Target, a C-type lysozyme inhibitor domain-containing protein from an unclassified Nostoc (possibly one domain of it): MIAHFALPASADSTANLLLNLQCEGGYNVNIWKTKKSSELLYRSASSNGNLSLGKGTSQATEGVRVYKFQNGNYQYWVWDGTLDSQQSGTLEVYKDNSIQQKYACTKR

Starting design, an 85-residue minibinder: QRMSAKEVLKELADDLVERVGKVEEFDEELFEKVKEDIKEKARKYLKGSIRGRFLILLQSWYDEAKNGSVKDALKFFEDRIEFLQ

Backbone model:
């Protein structure tokens, strides 16, 4: 069976997938951009629960990109690419500007 | 013997701290000059994705110092640079 090279179109999609990461600790992390307002969305899923955040921002310089999300005194930074490999990503969780967790991730 | 990326990052971060570590209030002329000077060094001595990450962190420091708290901005920058190393 030869795999199909074109992705199926989503007739119901209100957002485009920008980044899909599988992270340490069993977290799956997705970044989306809404079609109507270009809002950046964060979703994470794990056995301990799910988190959905909106109103994200991004910065990019010289081929490096980060997506930033705020939830109260927590910040979630998702790097597209790592210092070691462009095929990887990183999820960083901050509380009150202090690093709480850093998860190495692979792109899917 | 070349300096490692970690050693360069430390020197750049130390330079920032030396120039603005005792400054308590945002000073746009000073902080813009420091940012641009350190950016120039980063372009000269860092490369690849580590340079891009550093430049994002440097701009984030400047933005937080300007729009928020100078002390918190520097603390945030130091913690994140330590993380890169």
């Amino acid at each position: 069976m030869i795999a199909h090279f074109a992705l199926p179109a989503s007739a119901d999609s209100t957002a485009n997938l920008l980044l899909n990461l599988q992270c340490e600790g069993g977290y799956n992390v997705n970044i989306w951009k809404t079609k109507k307002s270009s809002e950046l969305l964060y979703r994470s899923a794990s056995s301990n629960g799910n988190l959905s955040l909106g109103k994200g921002t991004s910065q990019a310089t010289e081929g490096v990109r980060v997506y930033k999300f705020q939830n109260g005194n927590y910040q979630y930074w998702v790097w597209d690419g790592t210092l070691d490999s462009q095929q990887s990503g990183t999820l960083e969780v901050y509380k009150d500007n202090s690093i709480q967790q850093k998860y190495a991730c692979t792109k899917r | 013997q070349r300096m490692s990326a970690k050693e360069v990052l430390k020197e750049l971060a130390d330079d920032l701290v030396e120039r603005v570590g005792k400054v308590e209030e945002f000073d746009e002329e000073l902080f813009e000059k420091v940012k641009e000077d350190i950016k120039e060094k980063a372009r000269k001595y860092l490369k690849g994705s580590i340079r891009g990450r550093f430049l994002i962190l440097l701009q984030s420091w400047y933005d937080e110092a300007k729009n928020g708290s100078v002390k918190d901005a520097l603390k945030f920058f130091e913690d994140r640079i330590e993380f890169l190393q």

The site lies mainly on the target's strands, which present V64, V66, W77, W79, Y94 and I99 among polar neighbors, with E62, L83 and N97 on loops. The binder meets it with helices 3 and 4. All structures and outcomes here are computed, and none has been confirmed by experiment.

Each variant makes one change to the binder and is compared with the reference, the best design so far, which is at first the starting design.

## Variant 1: V70T

Binder V70, in helix 4, has no steady contact with the target. What happens when threonine replaces it?

Prediction: Computed binding is essentially unchanged, and the reference stays. T70 makes no lasting contact either, so a similarly shaped side chain probably matters little here.

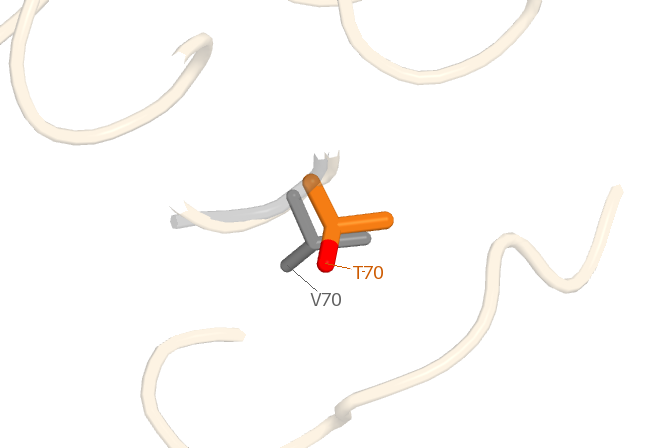
V70T has no target residue near enough to draw; close-ups show the old side chain in gray, the new in orange and any target residues in blue. The close-ups each come from a single predicted structure, whose polar contacts are dashed; the text counts only contacts that most of the models share.

## Variant 2: F83H

Near the end of helix 4, binder F83 rests against target I99 and K102. How does a smaller, more polar ring fare?

Prediction: Predicted binding is stronger, and F83H enters the reference. H83 still touches I99 and has a backbone hydrogen bond with K102, while binder F76 picks up target Q75. Histidine may suit this partly polar patch by keeping a ring while exposing less oily surface.

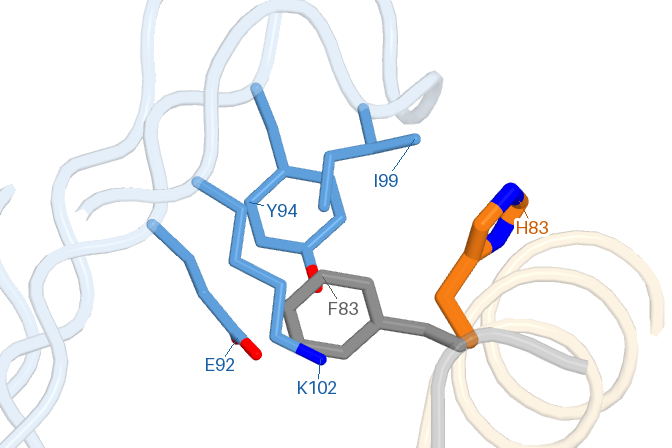
F83H with target E92, Y94, I99 and K102.

## Variant 3: I56Q

Binder I56, in helix 3, nestles among target Q59, A60, T61, V64, V66 and W79. What does glutamine do there?

Prediction: The change is expected to hurt badly and is dropped. The binder has no reliable modelled placement, so new contacts cannot be read. A polar amide is probably costly to bury against valines and tryptophan.

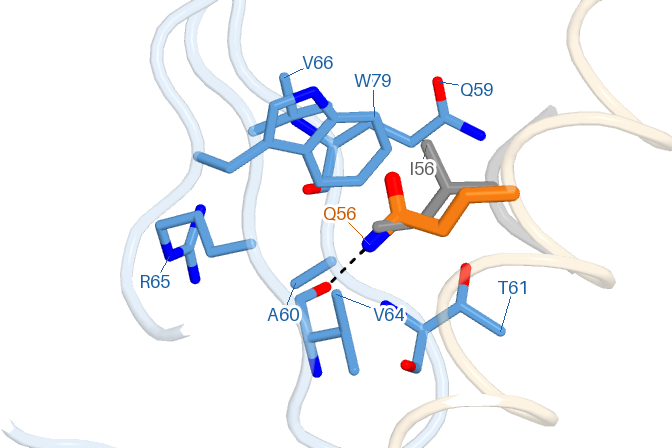
I56Q with target Q59, A60, T61, V64, R65, V66 and W79.

## Variant 4: I56M

Methionine offers a nonpolar, unbranched side chain for the same pocket, where binder I56 meets target V64, V66 and W79. How does it compare?

Prediction: This is a large predicted loss, and I56 stays. Again the position of the binder is uncertain. Hydrophobicity alone seems insufficient, and the pocket may need isoleucine's compact, branched shape.

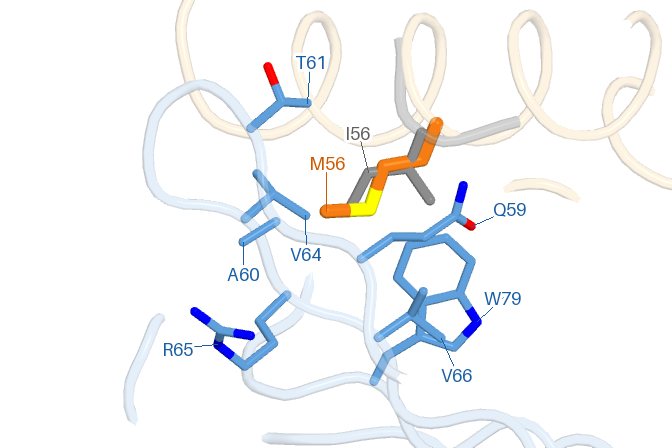
I56M with target Q59, A60, T61, V64, R65, V66 and W79.

## Variant 5: R80K

Binder R80, in helix 4, lies against target W77 and Y94. What follows from carrying its positive charge on lysine instead?

Prediction: Computed binding goes down, so the reference stands. K80 keeps both aromatic contacts, hydrogen-bonds to Y94 and forms a salt bridge with target E92. These additions do not explain the loss, though lysine does lack a flat end group to lay against the rings.

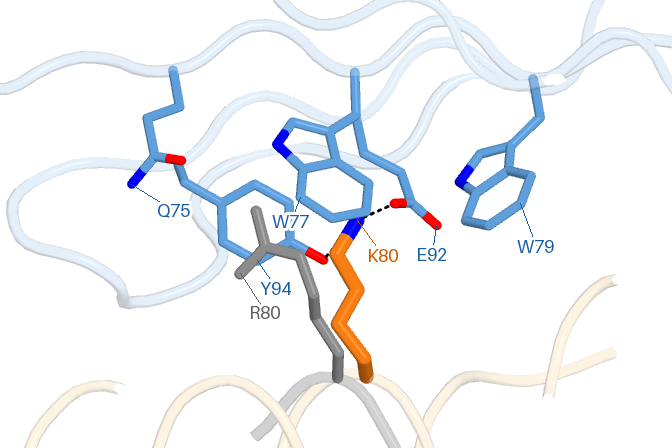
R80K with target Q75, W77, W79, E92 and Y94.

## Variant 6: R80N

Asparagine is short and neutral. What happens when it takes the place of binder R80 beside target W77 and Y94?

Prediction: The variant is predicted to bind far more weakly and is set aside. N80 touches and hydrogen-bonds to Y94 but no longer meets W77. Binder F76 loses target Q75, while binder R53 gains target V64. Asparagine may be too short to sit well on this aromatic surface.

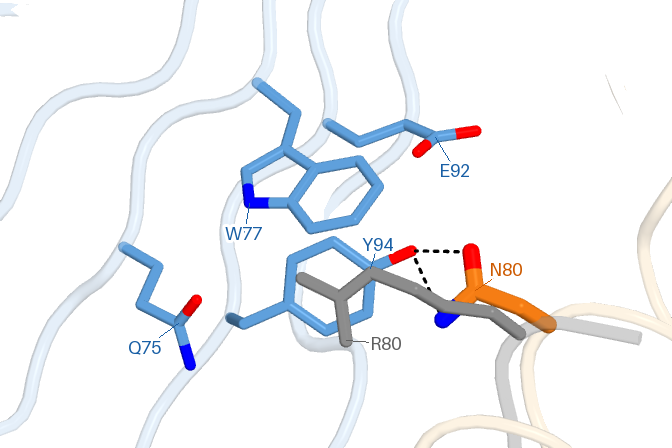
R80N with target Q75, W77, E92 and Y94.

## Variant 7: G52H

Binder G52, in helix 3, only grazes target T61, E62 and V64. What is the effect of giving it a histidine side chain?

Prediction: Predicted binding is much weaker, and glycine stays. No dependable arrangement of the complex emerges. Glycine probably lets the helix approach the target closely, leaving no room for a ring.

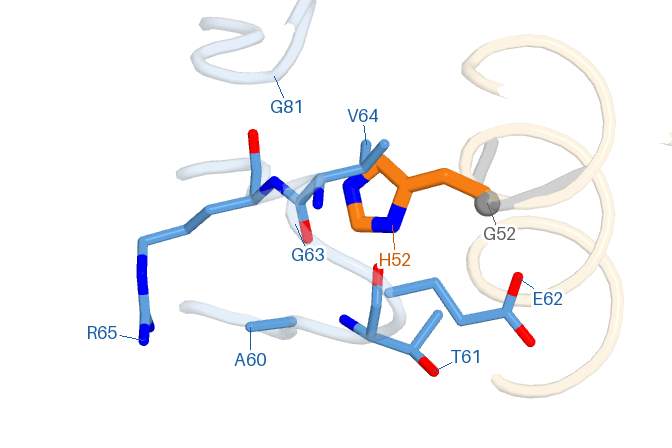
G52H, laid onto the earlier design's pose, with target residues including T61, E62, G63 and V64.

## Variant 8: R80Q

Glutamine is neutral and one carbon longer than asparagine. How does it do in place of binder R80, which contacts target W77 and Y94?

Prediction: The change is expected to help, and it joins F83H in the reference. Q80 rests on Y94 alone, and binder S60 loses its hydrogen bond to target Q59, so the contacts do not account for the gain. Glutamine may combine a flat, uncharged end with reach that asparagine lacks.

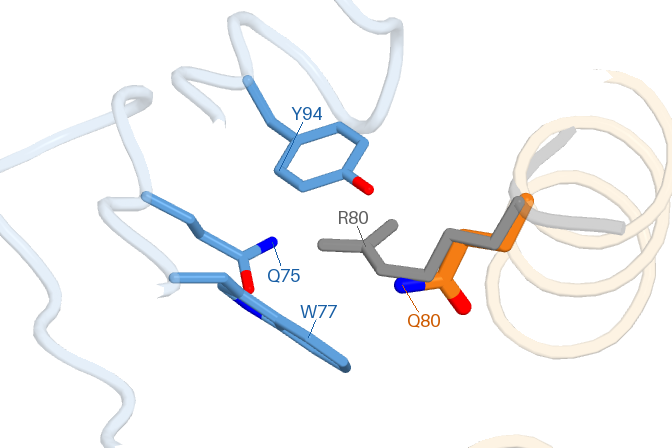
R80Q with target Q75, W77 and Y94.

## Variant 9: F76Y

Binder F76, in helix 4, sits against target W77, Y94 and N97. What does adding a hydroxyl to its ring do?

Prediction: Computed binding falls sharply, and F76 is retained. Y76 keeps those contacts and hydrogen-bonds to target Q75, and binder S60 regains its bond to target Q59. The contacts leave the loss unexplained; possibly the hydroxyl crowds the site or is costly to strip of water.

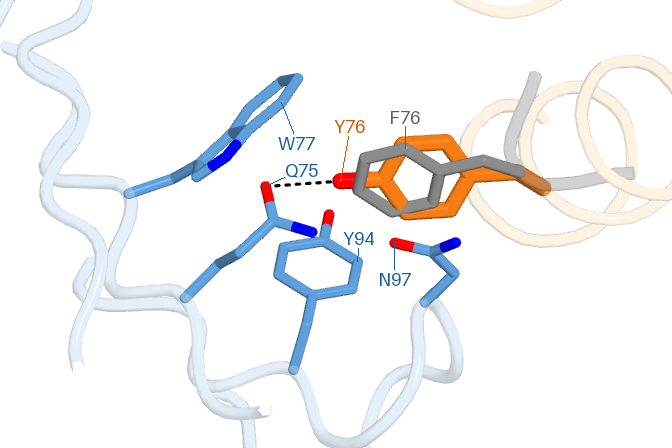
F76Y with target Q75, W77, Y94 and N97.

## Variant 10: L55Q

In helix 3, binder L55 leans on target T61. How does a polar side chain of similar size compare?

Prediction: The result is a predicted loss, leaving the reference as it is. Q55 trades the packing for hydrogen bonds to target T61 and E62. Water can supply such bonds too, so they may be worth less than leucine's nonpolar fit.

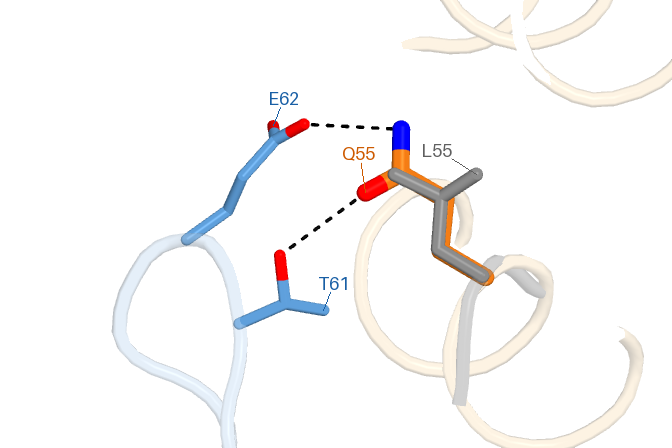
L55Q with target T61 and E62.

## Variant 11: D79H

Binder D79, in helix 4, hydrogen-bonds to the backbone of target I99. What happens when histidine replaces this acid?

Prediction: The variant is predicted to bind more tightly and becomes the reference, now carrying F83H, R80Q and D79H. H79 preserves the hydrogen bond and also packs against target Y94, S98 and I99. The gain likely comes from a ring that adds contact surface while still serving as a polar partner.

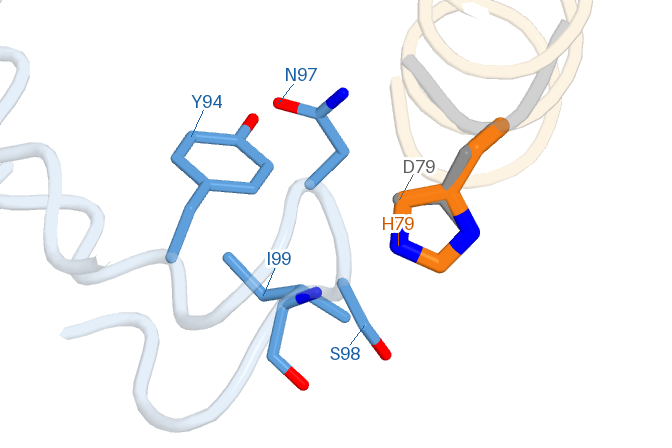
D79H with target Y94, N97, S98 and I99.

## Variant 12: F76I

In this reference, binder F76 touches target Q75, W77, Y94 and N97. What comes of swapping its ring for a branched aliphatic group?

Prediction: Predicted binding is far weaker, and the change is discarded. I76 reaches only N97. Binder H79 loses target S98 and its hydrogen bond to I99, and binder H83 loses I99, although binder Q80 gains a hydrogen bond to Y94. The phenyl ring appears to seat this whole stretch of helix 4.

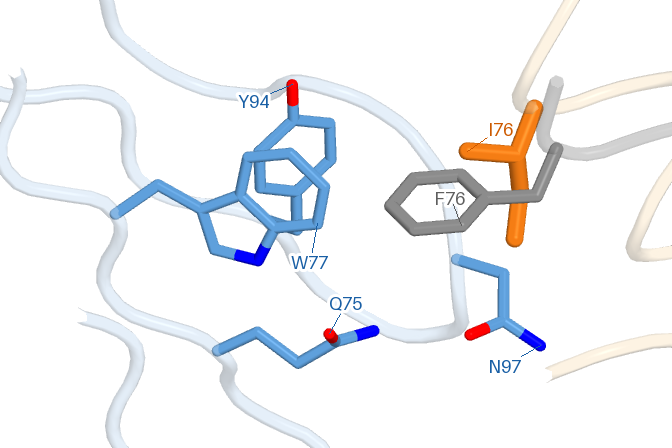
F76I with target Q75, W77, Y94 and N97.

## Variant 13: R53N

Binder R53, in helix 3, stretches across target W79 and L83. What does the shorter asparagine do here?

Prediction: A large predicted loss keeps R53 in place. N53 touches W79 but misses L83, and binder I56 slips off target T61. Arginine's long side chain probably provides packing surface that a small amide cannot.

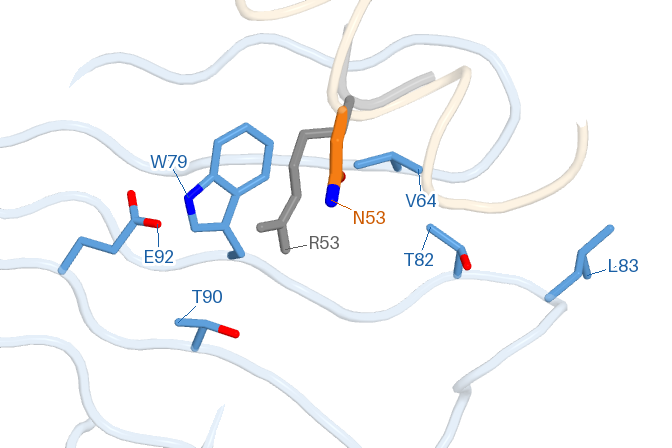
R53N with target V64, W79, T82, L83, T90 and E92.

## Variant 14: R51Q

Binder R51, in helix 3, forms a salt bridge with target E62. How does neutral glutamine fare?

Prediction: The change is expected to hurt considerably and is not kept. Q51 still touches E62, but the salt bridge is gone, which suggests that the charge pairing is what counts here.

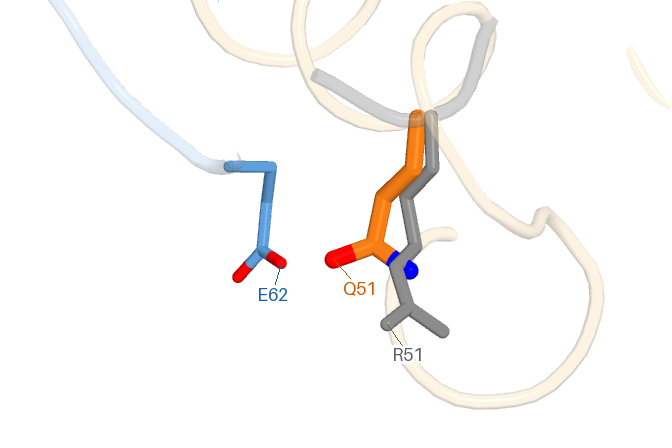
R51Q with target E62.

## Variant 15: L55W

Binder L55 now contacts both target T61 and E62. What is the effect of a much larger hydrophobic side chain?

Prediction: Computed binding drops steeply, so L55 remains. W55 touches the same residues, and the contacts offer no clear cause. The rigid indole may fit less comfortably than leucine beside the E62 loop.

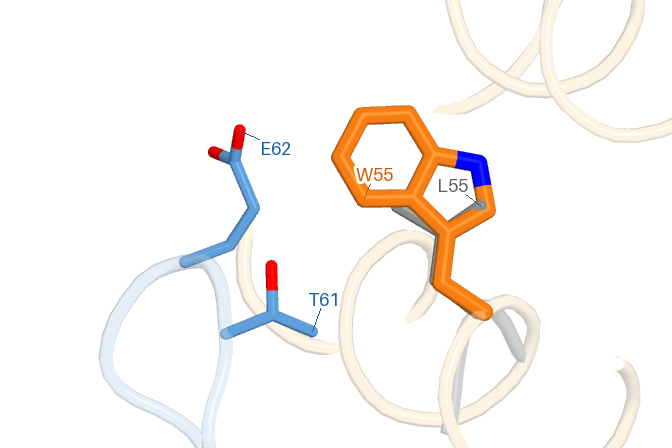
L55W with target T61 and E62.

## Variant 16: L57K

Binder L57, in helix 3, lies on target W77 and W79, with target E92 nearby. What happens with lysine in this spot?

Prediction: The variant is predicted to bind much more weakly, and the reference holds. K57 keeps W79 and forms a salt bridge with E92 but gives up W77. Binder S60 loses its hydrogen bond to target K68, while binder R53 gains one to the backbone of target G81. The ion pair apparently cannot replace nonpolar cover over the tryptophans.

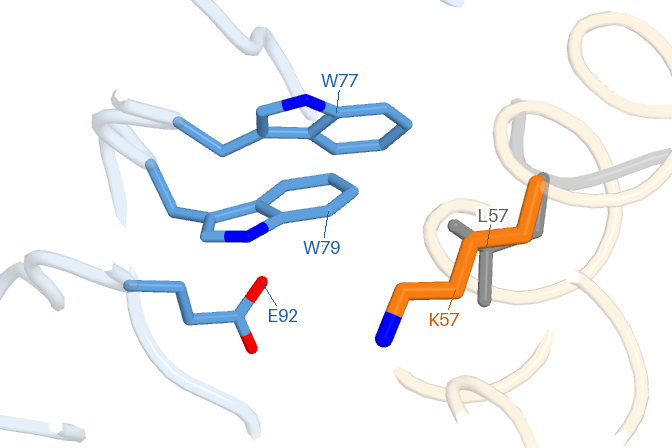
L57K with target W77, W79 and E92.

## Variant 17: L55E

Glutamate brings a negative charge to the place where binder L55 meets target T61 and E62. How does predicted binding respond?

Prediction: It is weaker, and leucine stays. E55 hydrogen-bonds to T61 but sits near the like charge of E62, and binder R53 gains a hydrogen bond to the backbone of target G81. Repulsion may contribute, but neutral glutamine also does worse, so lost nonpolar packing is the likelier shared cause.

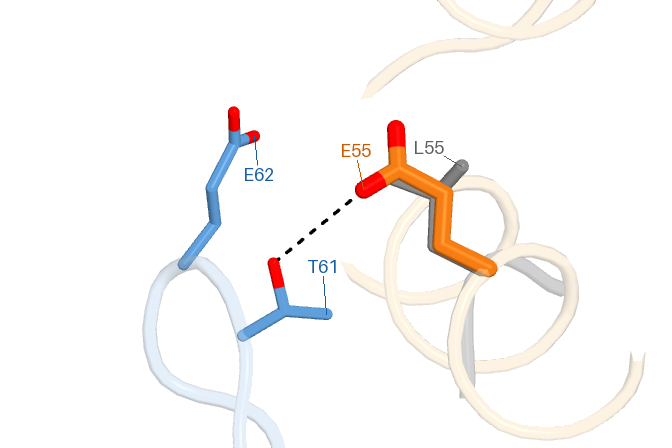
L55E with target T61 and E62.

## Variant 18: R53F

Phenylalanine is large, aromatic and uncharged. What does it do in place of binder R53, against target W79 and L83?

Prediction: Computed binding is about level, and the reference keeps R53. F53 holds both contacts and adds target V64 and T82. Taken with R53N, this suggests that the position needs enough bulk to reach L83 and can do without a positive charge.

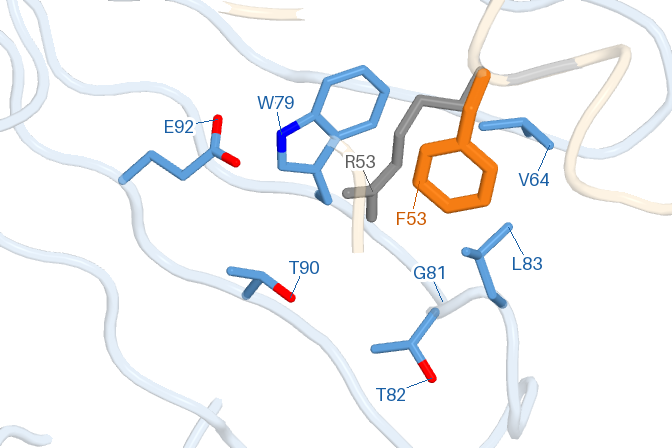
R53F with target V64, W79, G81, T82, L83, T90 and E92.

## Variant 19: I56R

Binder I56 is surrounded by target Q59, T61, V64, R65, V66 and W79. What follows from placing arginine among them?

Prediction: The predicted loss is large, and the change is not carried forward. The binder adopts a different pose, in which R56 merely brushes target E62. A long, charged side chain probably cannot fit the largely nonpolar pocket.

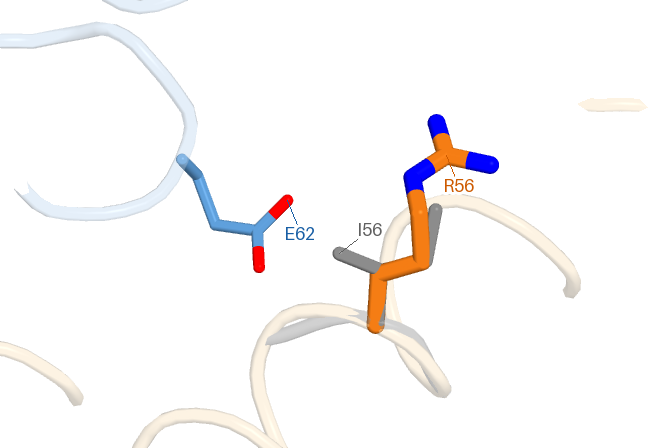
I56R, with the old binder laid onto the new pose and target E62 drawn.

## The final design

The best design overall is variant 11, which carries D79H, R80Q and F83H, all in helix 4. Its predicted binding is far stronger than that of the starting design, and its interface is modelled with confidence.

Final sequence: QRMSAKEVLKELADDLVERVGKVEEFDEELFEKVKEDIKEKARKYLKGSIRGRFLILLQSWYDEAKNGSVKDALKFFEHQIEHLQ

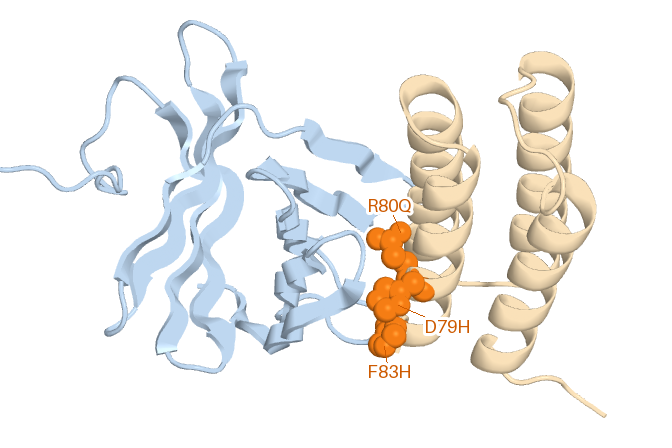
The whole final complex, with the target pale blue, the binder pale orange and the side chains that differ from the start as orange spheres.

## What this target wants

On binder helix 3, the predictions favor close nonpolar fit: I56 in the pocket around target V64, V66 and W79, L57 across target W77 and W79, and L55 against target T61 and E62. They favor tiny glycine at binder position 52, a large side chain such as arginine or phenylalanine at 53, and positively charged R51 opposite target E62.

On helix 4, they favor an unsubstituted phenyl ring at binder position 76, against target W77 and Y94, and neutral polar residues further along. Q80 lies on those same target rings in the final model, H79 combines packing with a hydrogen bond to the backbone of target I99, and H83 meets target I99 and K102.

The predictions argue against extra bulk at binder positions 52 and 55, short amides at 53 and 80, lysine at 80, and polar or charged groups at 55, 56 and 57. Even the conservative I56M and F76Y are expected to hurt badly. A new hydrogen bond or salt bridge is a poor guide on this surface, and the predictions favor preserving the close packing around the target's valines and aromatic rings.